Side-chain changes in a minibinder against a MarR-family regulatory protein

The target is a MarR-family regulatory protein from Pseudomonadota.

Target sequence: MITSHHLQQASRLRGQVTALNRRLRREAQADPVQFSQLVVLGAIDRLGGDVTPSALASAERMRSSNLAALLRELEGGGLIQRHADPADGRKSRVSLTASGKRMLYGNRAKREEWLVRAMHACLTAGERELLAAAGPLLERLAQFDEAAGAASPAPSPRSSR

Starting minibinder sequence: SSRAKLLKNNEAALHHALAGFGYREEDVPKELIQKIYDEFEKRFGGTDYNALSHKERSSLFFEMMDMIDDLFDPYLDELAAQ

In silico complex, binder last:
């Protein structure tokens, strides 16, 4: 059932999504250290805002030693805080401070503001409505899992980066 | 040193670019990893990182990520065609 036309269509879509993502990530205006910090802050937020370092390492596919160094830097900079796990006092959990939230959400807002400007500069009102309507389709594709058999219809409103 | 910072920059760019596709470095053929490092040397090996402003360091980082994406895209196209 898969044809050359279907493969070409998928290749174009993948390239288009990749190109837009590349443009958005540049608007982070971050050096490598700041970018890694934003990724970890974003992951804490995406995972509910209060997580163990081990759950965070697993979710981000990071080696635990690399994550530990980043968490020490973030804590030292006042962007995260640690507290005891209420279920197991020997474990610690991390959450964002007010400063960490300002850094994360401020960076997201800058990228979103650029996207709004680009949409108004490059698209008609009708094209903007069409793109907005396509968003849920992209969300469903992003959640598709052949092994699990079902995609989540409406993911949490979070940035992955 | 400037050289060491460039290599760390490329390592960070590789990690984040591959993570964006859902891959880790160990998931990718060694030949492609070597091609990425070869292209890194070709494009960025002469950069004096210590002389760069913050804005220039940010631009360099995302250029490295874009380079890696460009090298990784053909590999993904080959997988899709199989």
């Amino acid at each position: 059932m898969i044809t050359s036309h279907h493969l070409q269509q998928a290749s174009r879509l993948r390239g288009q999504v990749t190109a837009l993502n590349r443009r958005l990530r540049r608007e982070a205006q971050a050096d490598p250290v700041q970018f890694s910090q934003l990724v970890v802050l974003g992951a804490i937020d995406r995972l509910g805002g209060d997580v163990t370092p081990s759950a965070l390492a697993s979710a981000e596919r990071m080696r635990s030693s690399n994550l530990a160094a980043l968490l020490r830097e973030l804590e030292g900079g006042g962007l995260i805080q640690r507290h005891a796990d209420p279920a197991d006092g020997r474990k610690s959990r991390v959450s964002l401070t007010a400063s960490g939230k300002r850094m994360l959400y401020g960076n997201r807002a800058k990228r979103e503001e650029w996207l709004v400007r680009a949409m108004h500069a490059c698209l008609t009102a009708g094209e903007r409505e069409l793109l907005a309507a396509a968003g849920p389709l992209l969300e469903r594709l992003a959640q598709f899992d052949e092994a699990a058999g079902a995609a989540s219809p409406a993911p949490s409103p979070r940035s992955s980066r | 040193s400037s050289r060491a910072k460039l290599l760390k920059n490329n390592e960070a760019a590789l990690h984040h670019a591959l993570a964006g596709f859902g891959y880790r470095e160990e998931d990718v053929p060694k030949e492609l990893i070597q091609k990425i490092y070869d292209e890194f040397e070709k494009r960025f090996g002469g950069t004096d990182y210590n002389a760069l402003s913050h804005k220039e360091r940010s631009s360099l980082f995302f250029e490295m990520m874009d380079m890696i994406d460009d090298l990784f895209d053909p590999y993904l196209d080959e997988l899709a065609a199989q």

All structures and effects on binding described here are a prediction model's presumably sensible estimates, and none has been measured.

Round 1 makes three mutations in helix 3 of the starting binder, p.Ser58Met, p.Phe62Asp and p.Leu76Tyr, and the set is predicted to impair binding severely. Originally, binder Ser58 fits against target Gln29 and Ala30, hydrogen bonding to the Ala30 backbone, while Phe62 lies against target Arg25, Arg26 and Phe35. Leu76 has no stable partner. The mutant cannot be placed reliably on the target. Crowding at 58 or loss of the ring at 62 could be responsible, but the effects cannot be separated. The starting design remains the current lead.

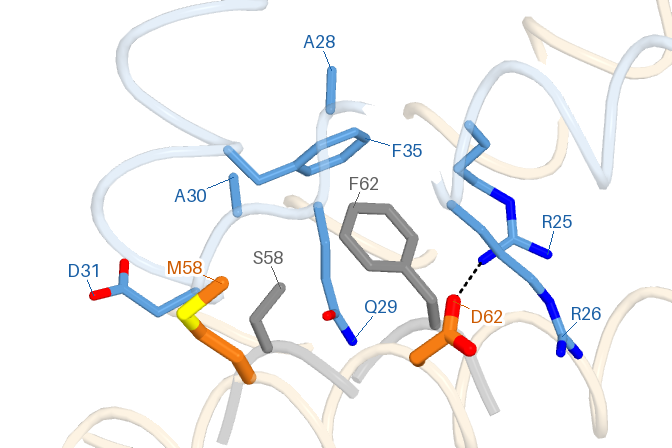
Binder mutations p.Phe62Asp and p.Ser58Met, with old side chains in gray, new ones in orange, and target residues including Arg25, Arg26, Ala30 and Phe35 in blue. Here and below, any dashes link polar atoms that lie close in one sampled model; the text counts only contacts that most of the models share.

Round 2 tries p.Asp69Gln in helix 3, and predicted binding is essentially unchanged. The aspartate forms salt bridges with target Arg22 and Arg25, whereas the neutral glutamine hydrogen bonds to Arg22. Binder Asp66 picks up a salt bridge to that same arginine, which may make up the difference. The current lead keeps Asp69.

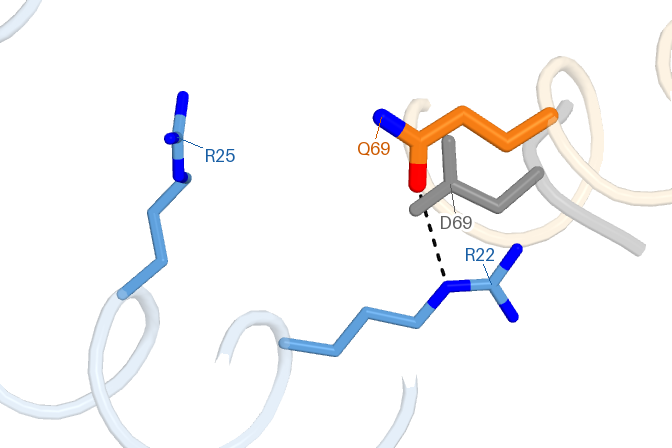
Binder p.Asp69Gln beside target Arg22 and Arg25.

In round 3, p.His54Arg in helix 3 is strongly disfavored by the calculation. The histidine rests against target Asp31 and Gln34 and hydrogen bonds to Gln34. With arginine, the model finds no convincing complex. A plausible reading is that this site suits a ring with a polar group better than a long, flexible cation, despite the nearby aspartate. The mutation is dropped.

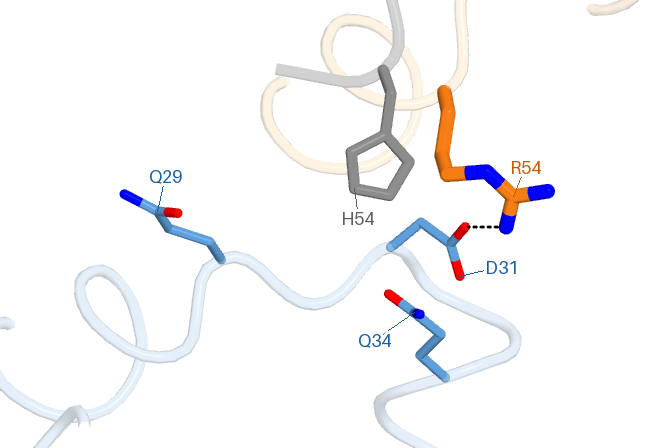
Binder p.His54Arg with target Gln29, Asp31 and Gln34.

Round 4 moves to helix 1 with p.His16Leu, which underperforms badly in silico. Binder His16 nestles against target Phe35, Ser36 and Val39, with a hydrogen bond to Ser36, and the leucine variant has no dependable binding mode. Leucine might seem suited to such a partly hydrophobic patch, but it has neither the flat ring nor the hydrogen-bonding nitrogens, and either could matter. His16 stays.

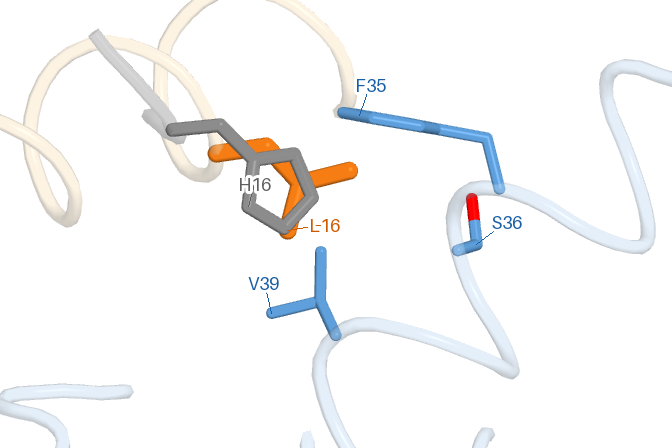
Binder p.His16Leu next to target Phe35, Ser36 and Val39.

Round 5 tests p.Asn9Phe, also in helix 1. It is predicted to impair binding and is set aside. Both side chains lean on target Pro32, so the contacts do not explain the loss. Aromatic rings often stack well on proline, though this one may be too bulky for the position.

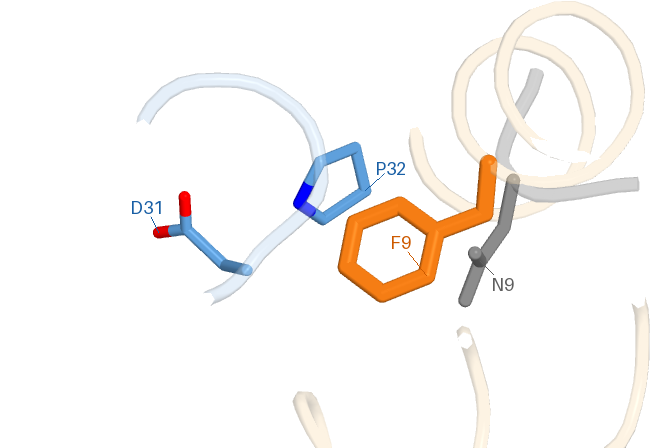
Binder p.Asn9Phe near target Asp31 and Pro32.

With p.Tyr23Trp, in the loop after helix 1, round 6 comes out about level in the calculation. Tyrosine and tryptophan each only graze target Arg61, so the larger ring apparently finds no additional surface to cover. The current lead is unchanged.

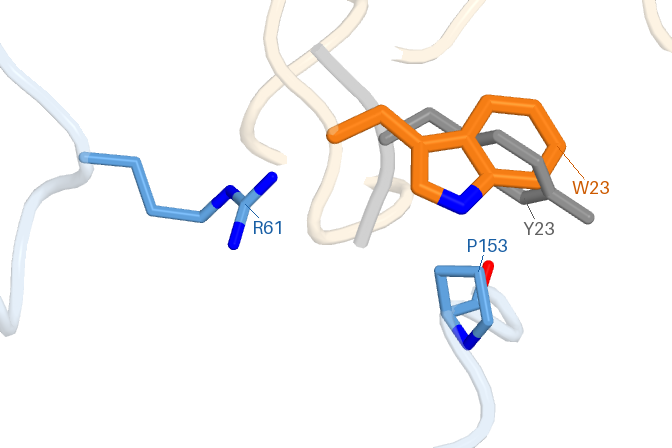
Binder p.Tyr23Trp with target Arg61 and Pro153.

Round 7 introduces p.Asp66Ser in helix 3, and predicted binding is greatly impaired. The aspartate forms salt bridges with target Arg25 and Arg26, and without it the binder's placement becomes uncertain. Serine is shorter and uncharged, so the result suggests that this arginine-rich target helix needs a carboxylate opposite it here. Asp66 is retained.

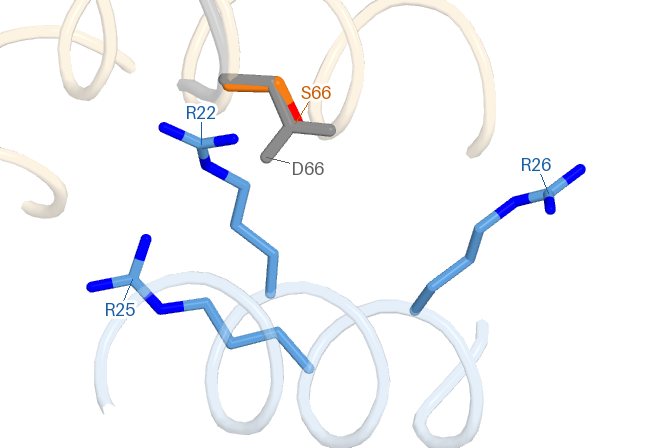
Binder p.Asp66Ser facing target Arg22, Arg25 and Arg26.

Round 8 makes p.Ala12Ile in helix 1, which is predicted to improve binding. Alanine hardly reaches target Pro32, while isoleucine settles against it, and binder His15 also gains contact with target Met62. The larger aliphatic side chain probably fills spare room beside the nonpolar proline ring. This variant becomes the current lead.

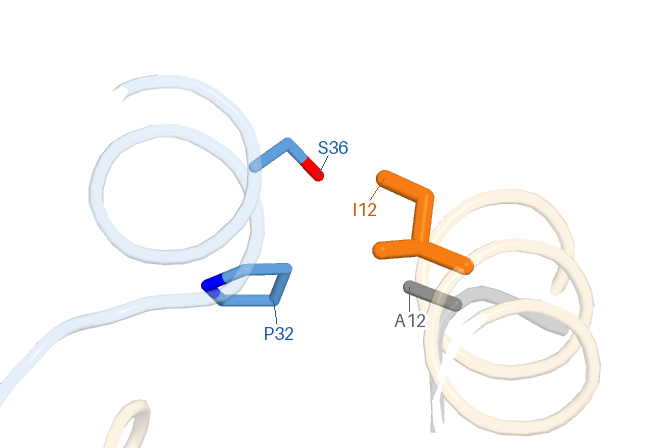
Binder p.Ala12Ile with target Pro32 and Ser36.

In round 9, p.Glu63Asp in helix 3 outperforms the current lead in silico. Glutamate merely brushes target Arg26, but aspartate forms a salt bridge with it. Elsewhere, binder Glu26 gains a salt bridge to target Arg63. Since the mutation preserves charge, the benefit likely comes from geometry, with the shorter side chain holding its carboxylate in a better place. Asp63 is carried forward along with Ile12.

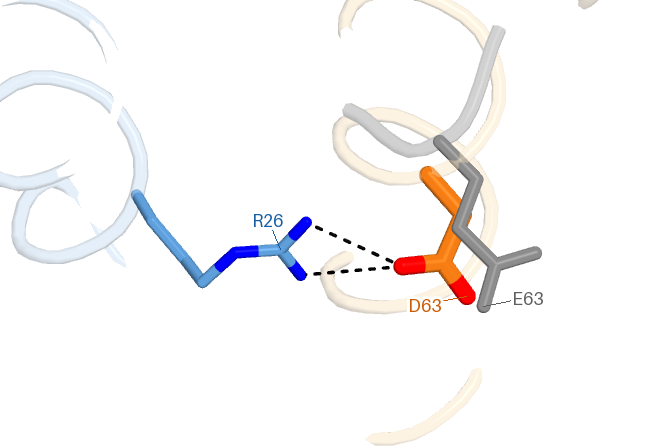
Binder p.Glu63Asp opposite target Arg26.

Round 10 tries p.Leu76Glu, toward the end of helix 3, and the calculation disfavors it. Leucine has only a glancing contact with target Arg14. Glutamate instead pairs with target Arg158, near the C-terminus, while the binder shifts and its His54 loses both packing and hydrogen bonding with target Gln34. The new salt bridge seems not to repay what is lost at the other end of the helix, and Leu76 stays.

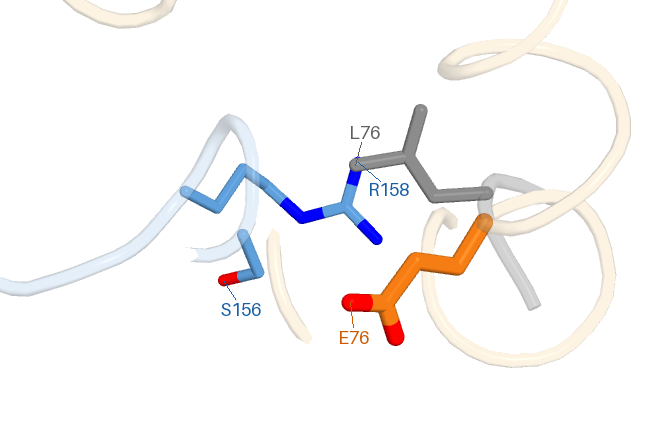
Binder p.Leu76Glu with target Ser156 and Arg158, the old binder superimposed on the new pose.

Round 11 combines p.Asn9Ala in helix 1 with p.His54Tyr and p.Asp73Ile in helix 3, and the trio is favored by the calculation. Like histidine, Tyr54 contacts target Asp31 and hydrogen bonds to Gln34. It also bonds to the Asp31 backbone and trades packing against Gln34 for packing against target Ala30. Binder Ser59 gains a backbone hydrogen bond with target Arg26.

The other two mutations give up contacts. Ala9 retains just a trace of the contact with target Pro32, and Ile73 exchanges a salt bridge to target Arg14 for faint contact with Thr18 and Arg22. Tyrosine's longer reach and hydroxyl offer an attractive explanation, but no variant isolates that change. All three mutations enter the current lead.

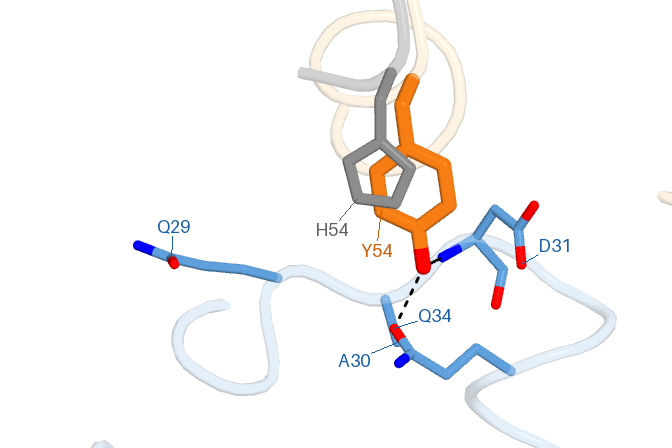
Binder p.His54Tyr among target Gln29, Ala30, Asp31 and Gln34.

Round 12 brings together p.His16Met in helix 1 and p.Phe61Met and p.Phe62Trp in helix 3. In silico, it underperforms by a wide margin. In the current lead, His16, Phe61 and Phe62 all touch target Phe35, with Phe61 also covering target Pro32. The mutant yields no trustworthy arrangement to inspect. Reshaping the whole cluster probably spoils the fit around that target ring, although no single mutation can be blamed. None is kept.

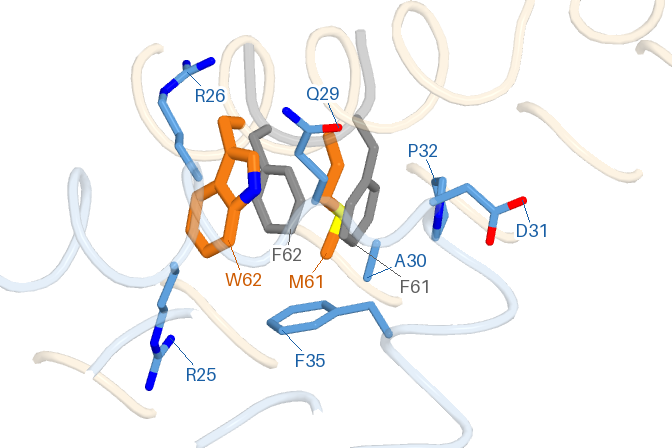
Binder p.Phe62Trp and p.Phe61Met with target residues including Arg25, Arg26, Pro32 and Phe35.

Round 13 changes helix 3 with p.Phe61Tyr, p.Asp69Tyr and p.Asp70Leu, which together are predicted to impair binding. Tyr61 preserves the contacts with target Pro32 and Phe35. Tyr69 lies along target Arg22 and hydrogen bonds to Arg25, replacing salt bridges to both, and Leu70 loses the salt bridge to Arg22 without finding another partner.

Binder Phe62 gains a backbone hydrogen bond with target Arg26 as binder Ser59 loses its own, and binder His16 and Met65 stop packing against target Ser36 and Arg25, respectively. Removing neighboring acids from a basic patch is a reasonable suspect, though an unproven one. The current lead stands.

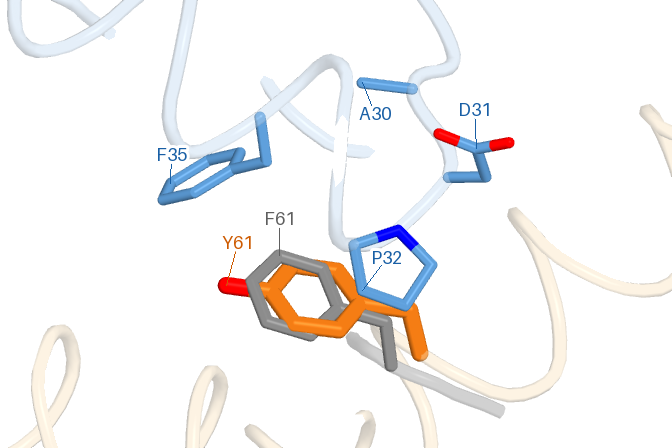
Binder p.Phe61Tyr beside target Ala30, Asp31, Pro32 and Phe35.

In round 14, the loop mutation p.Arg24Lys makes no appreciable difference to predicted binding. Either side chain rests against target Arg61, presumably because both are long enough to offer a similar packing surface. The current lead keeps Arg24.

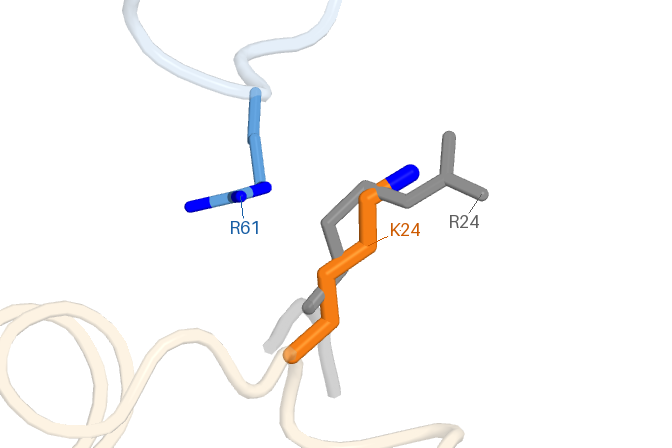
Binder p.Arg24Lys alongside target Arg61.

Round 15 tests p.His15Glu in helix 1, and the calculation is indifferent to it. Histidine's packing against target Met62 gives way to a hydrogen bond from glutamate to target Asn66. This looks like an even exchange, and it is not adopted.

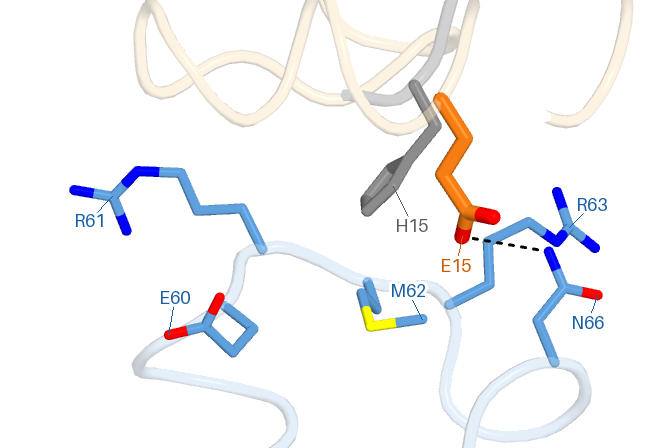
Binder p.His15Glu with target Glu60, Arg61, Met62, Arg63 and Asn66.

Round 16 puts p.Tyr54Lys, p.Ser58Ala and p.Phe62Asn into helix 3, and the result underperforms in silico. Lys54 holds none of tyrosine's contacts with target Ala30, Asp31 and Gln34. Ala58 still fits against target Gln29 and Ala30 but lacks the hydroxyl that bonds to their stretch of backbone. Asn62 stays against target Arg25 and Arg26 and hydrogen bonds to Arg25, yet no longer reaches Phe35.

Binder Ser59 also loses its backbone hydrogen bond with target Arg26, and binder Asp69 its salt bridge to target Arg25. The lysine recalls the arginine of round 3, but any of these losses could contribute. The set is discarded.

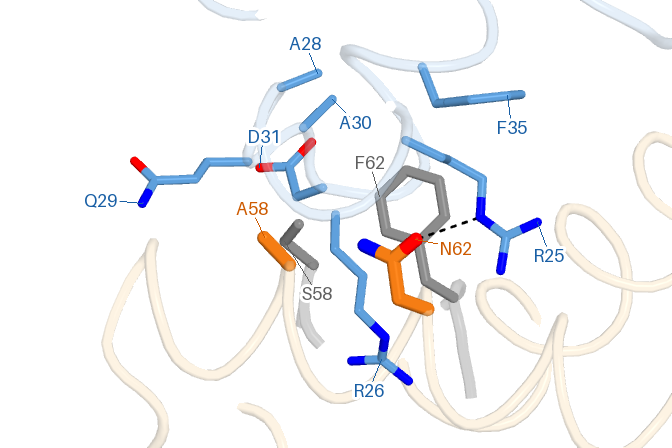
Binder p.Phe62Asn and p.Ser58Ala with target residues including Arg25, Arg26, Gln29, Ala30 and Phe35.

Round 17 returns to helix 1 with p.His15Ile, which roughly ties with the current lead in silico. Where histidine sits against target Met62, isoleucine only skims Met62 and Asn66. Together with the glutamate result, this suggests that the position contributes little. His15 remains.

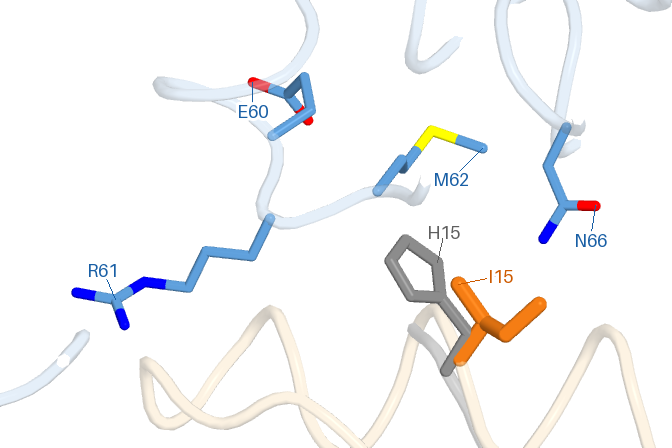
Binder p.His15Ile near target Glu60, Arg61, Met62 and Asn66.

Round 18 joins p.Glu11Asp in helix 1 to p.Arg57Met and p.Phe61Ile in helix 3, a combination the calculation heavily disfavors. Neither acid at binder position 11 engages the target consistently, and both residues at 57 make only marginal contact with target Asp31 and Pro32. Ile61 keeps phenylalanine's contact with target Pro32 but loses Phe35, and the backbone hydrogen bond between binder Ser59 and target Arg26 disappears. Lost aromatic packing is a likely cause, though it is not tested alone. These mutations are rejected.

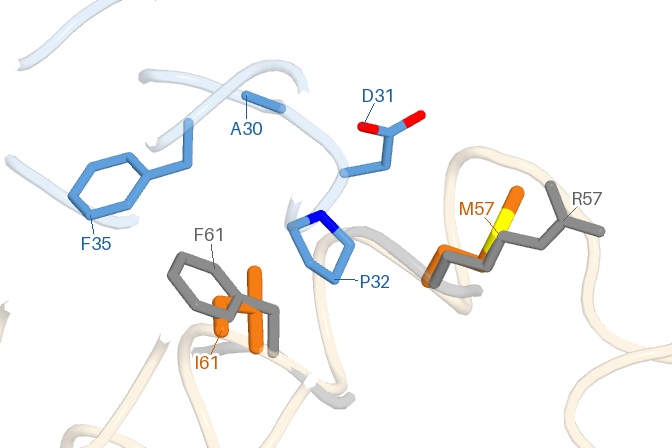
Binder p.Phe61Ile and p.Arg57Met with target Ala30, Asp31, Pro32 and Phe35.

The best design overall is the round 11 variant, carrying p.Asn9Ala, p.Ala12Ile, p.His54Tyr, p.Glu63Asp and p.Asp73Ile. It far outperforms the starting design in silico, and its interface is predicted with confidence.

Its sequence: SSRAKLLKANEIALHHALAGFGYREEDVPKELIQKIYDEFEKRFGGTDYNALSYKERSSLFFDMMDMIDDLFIPYLDELAAQ

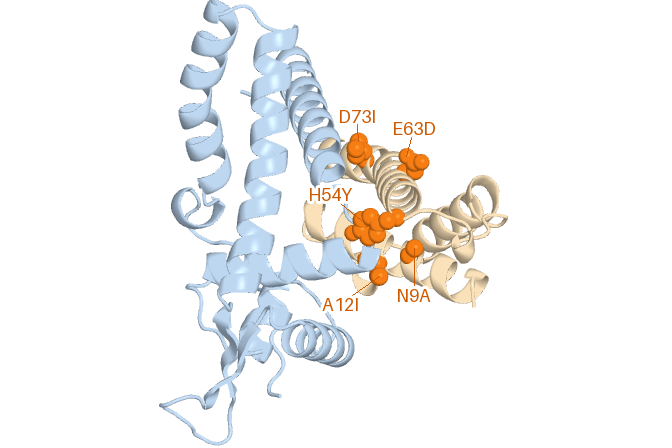
The whole final complex, with the target in pale blue, the binder in pale orange and the side chains that differ from the start as orange spheres.

Against this target, the predictions favor a close-fitting cluster around its Pro32 and Phe35. The binder supplies a sizeable aliphatic residue at 12, phenylalanines at 61 and 62, Met65, and a histidine at 16 that also hydrogen bonds to target Ser36. Single mutations support Ile12 and His16, while the case for the phenylalanines rests on contacts and combined changes. For the target stretch from Gln29 to Gln34, the favored design offers a hydrogen-bonding ring at 54 and a small hydroxyl side chain at 58.

The predictions also favor acids along helix 3, facing target Arg22, Arg25 and Arg26. Binder Asp66 appears central, aspartate is preferred to glutamate at 63, and Asp69 and Asp70 extend the patch, although 69 tolerates glutamine. Binder positions 15, 23 and 24 accept the substitutions tried with little computed effect.

The calculations argue against a long cation at binder position 54, an aliphatic residue at 16, phenylalanine at 9, glutamate at 76 and loss of the charge at 66, as well as combinations that strip the acids from both 69 and 70 or reshape the rings around target Phe35.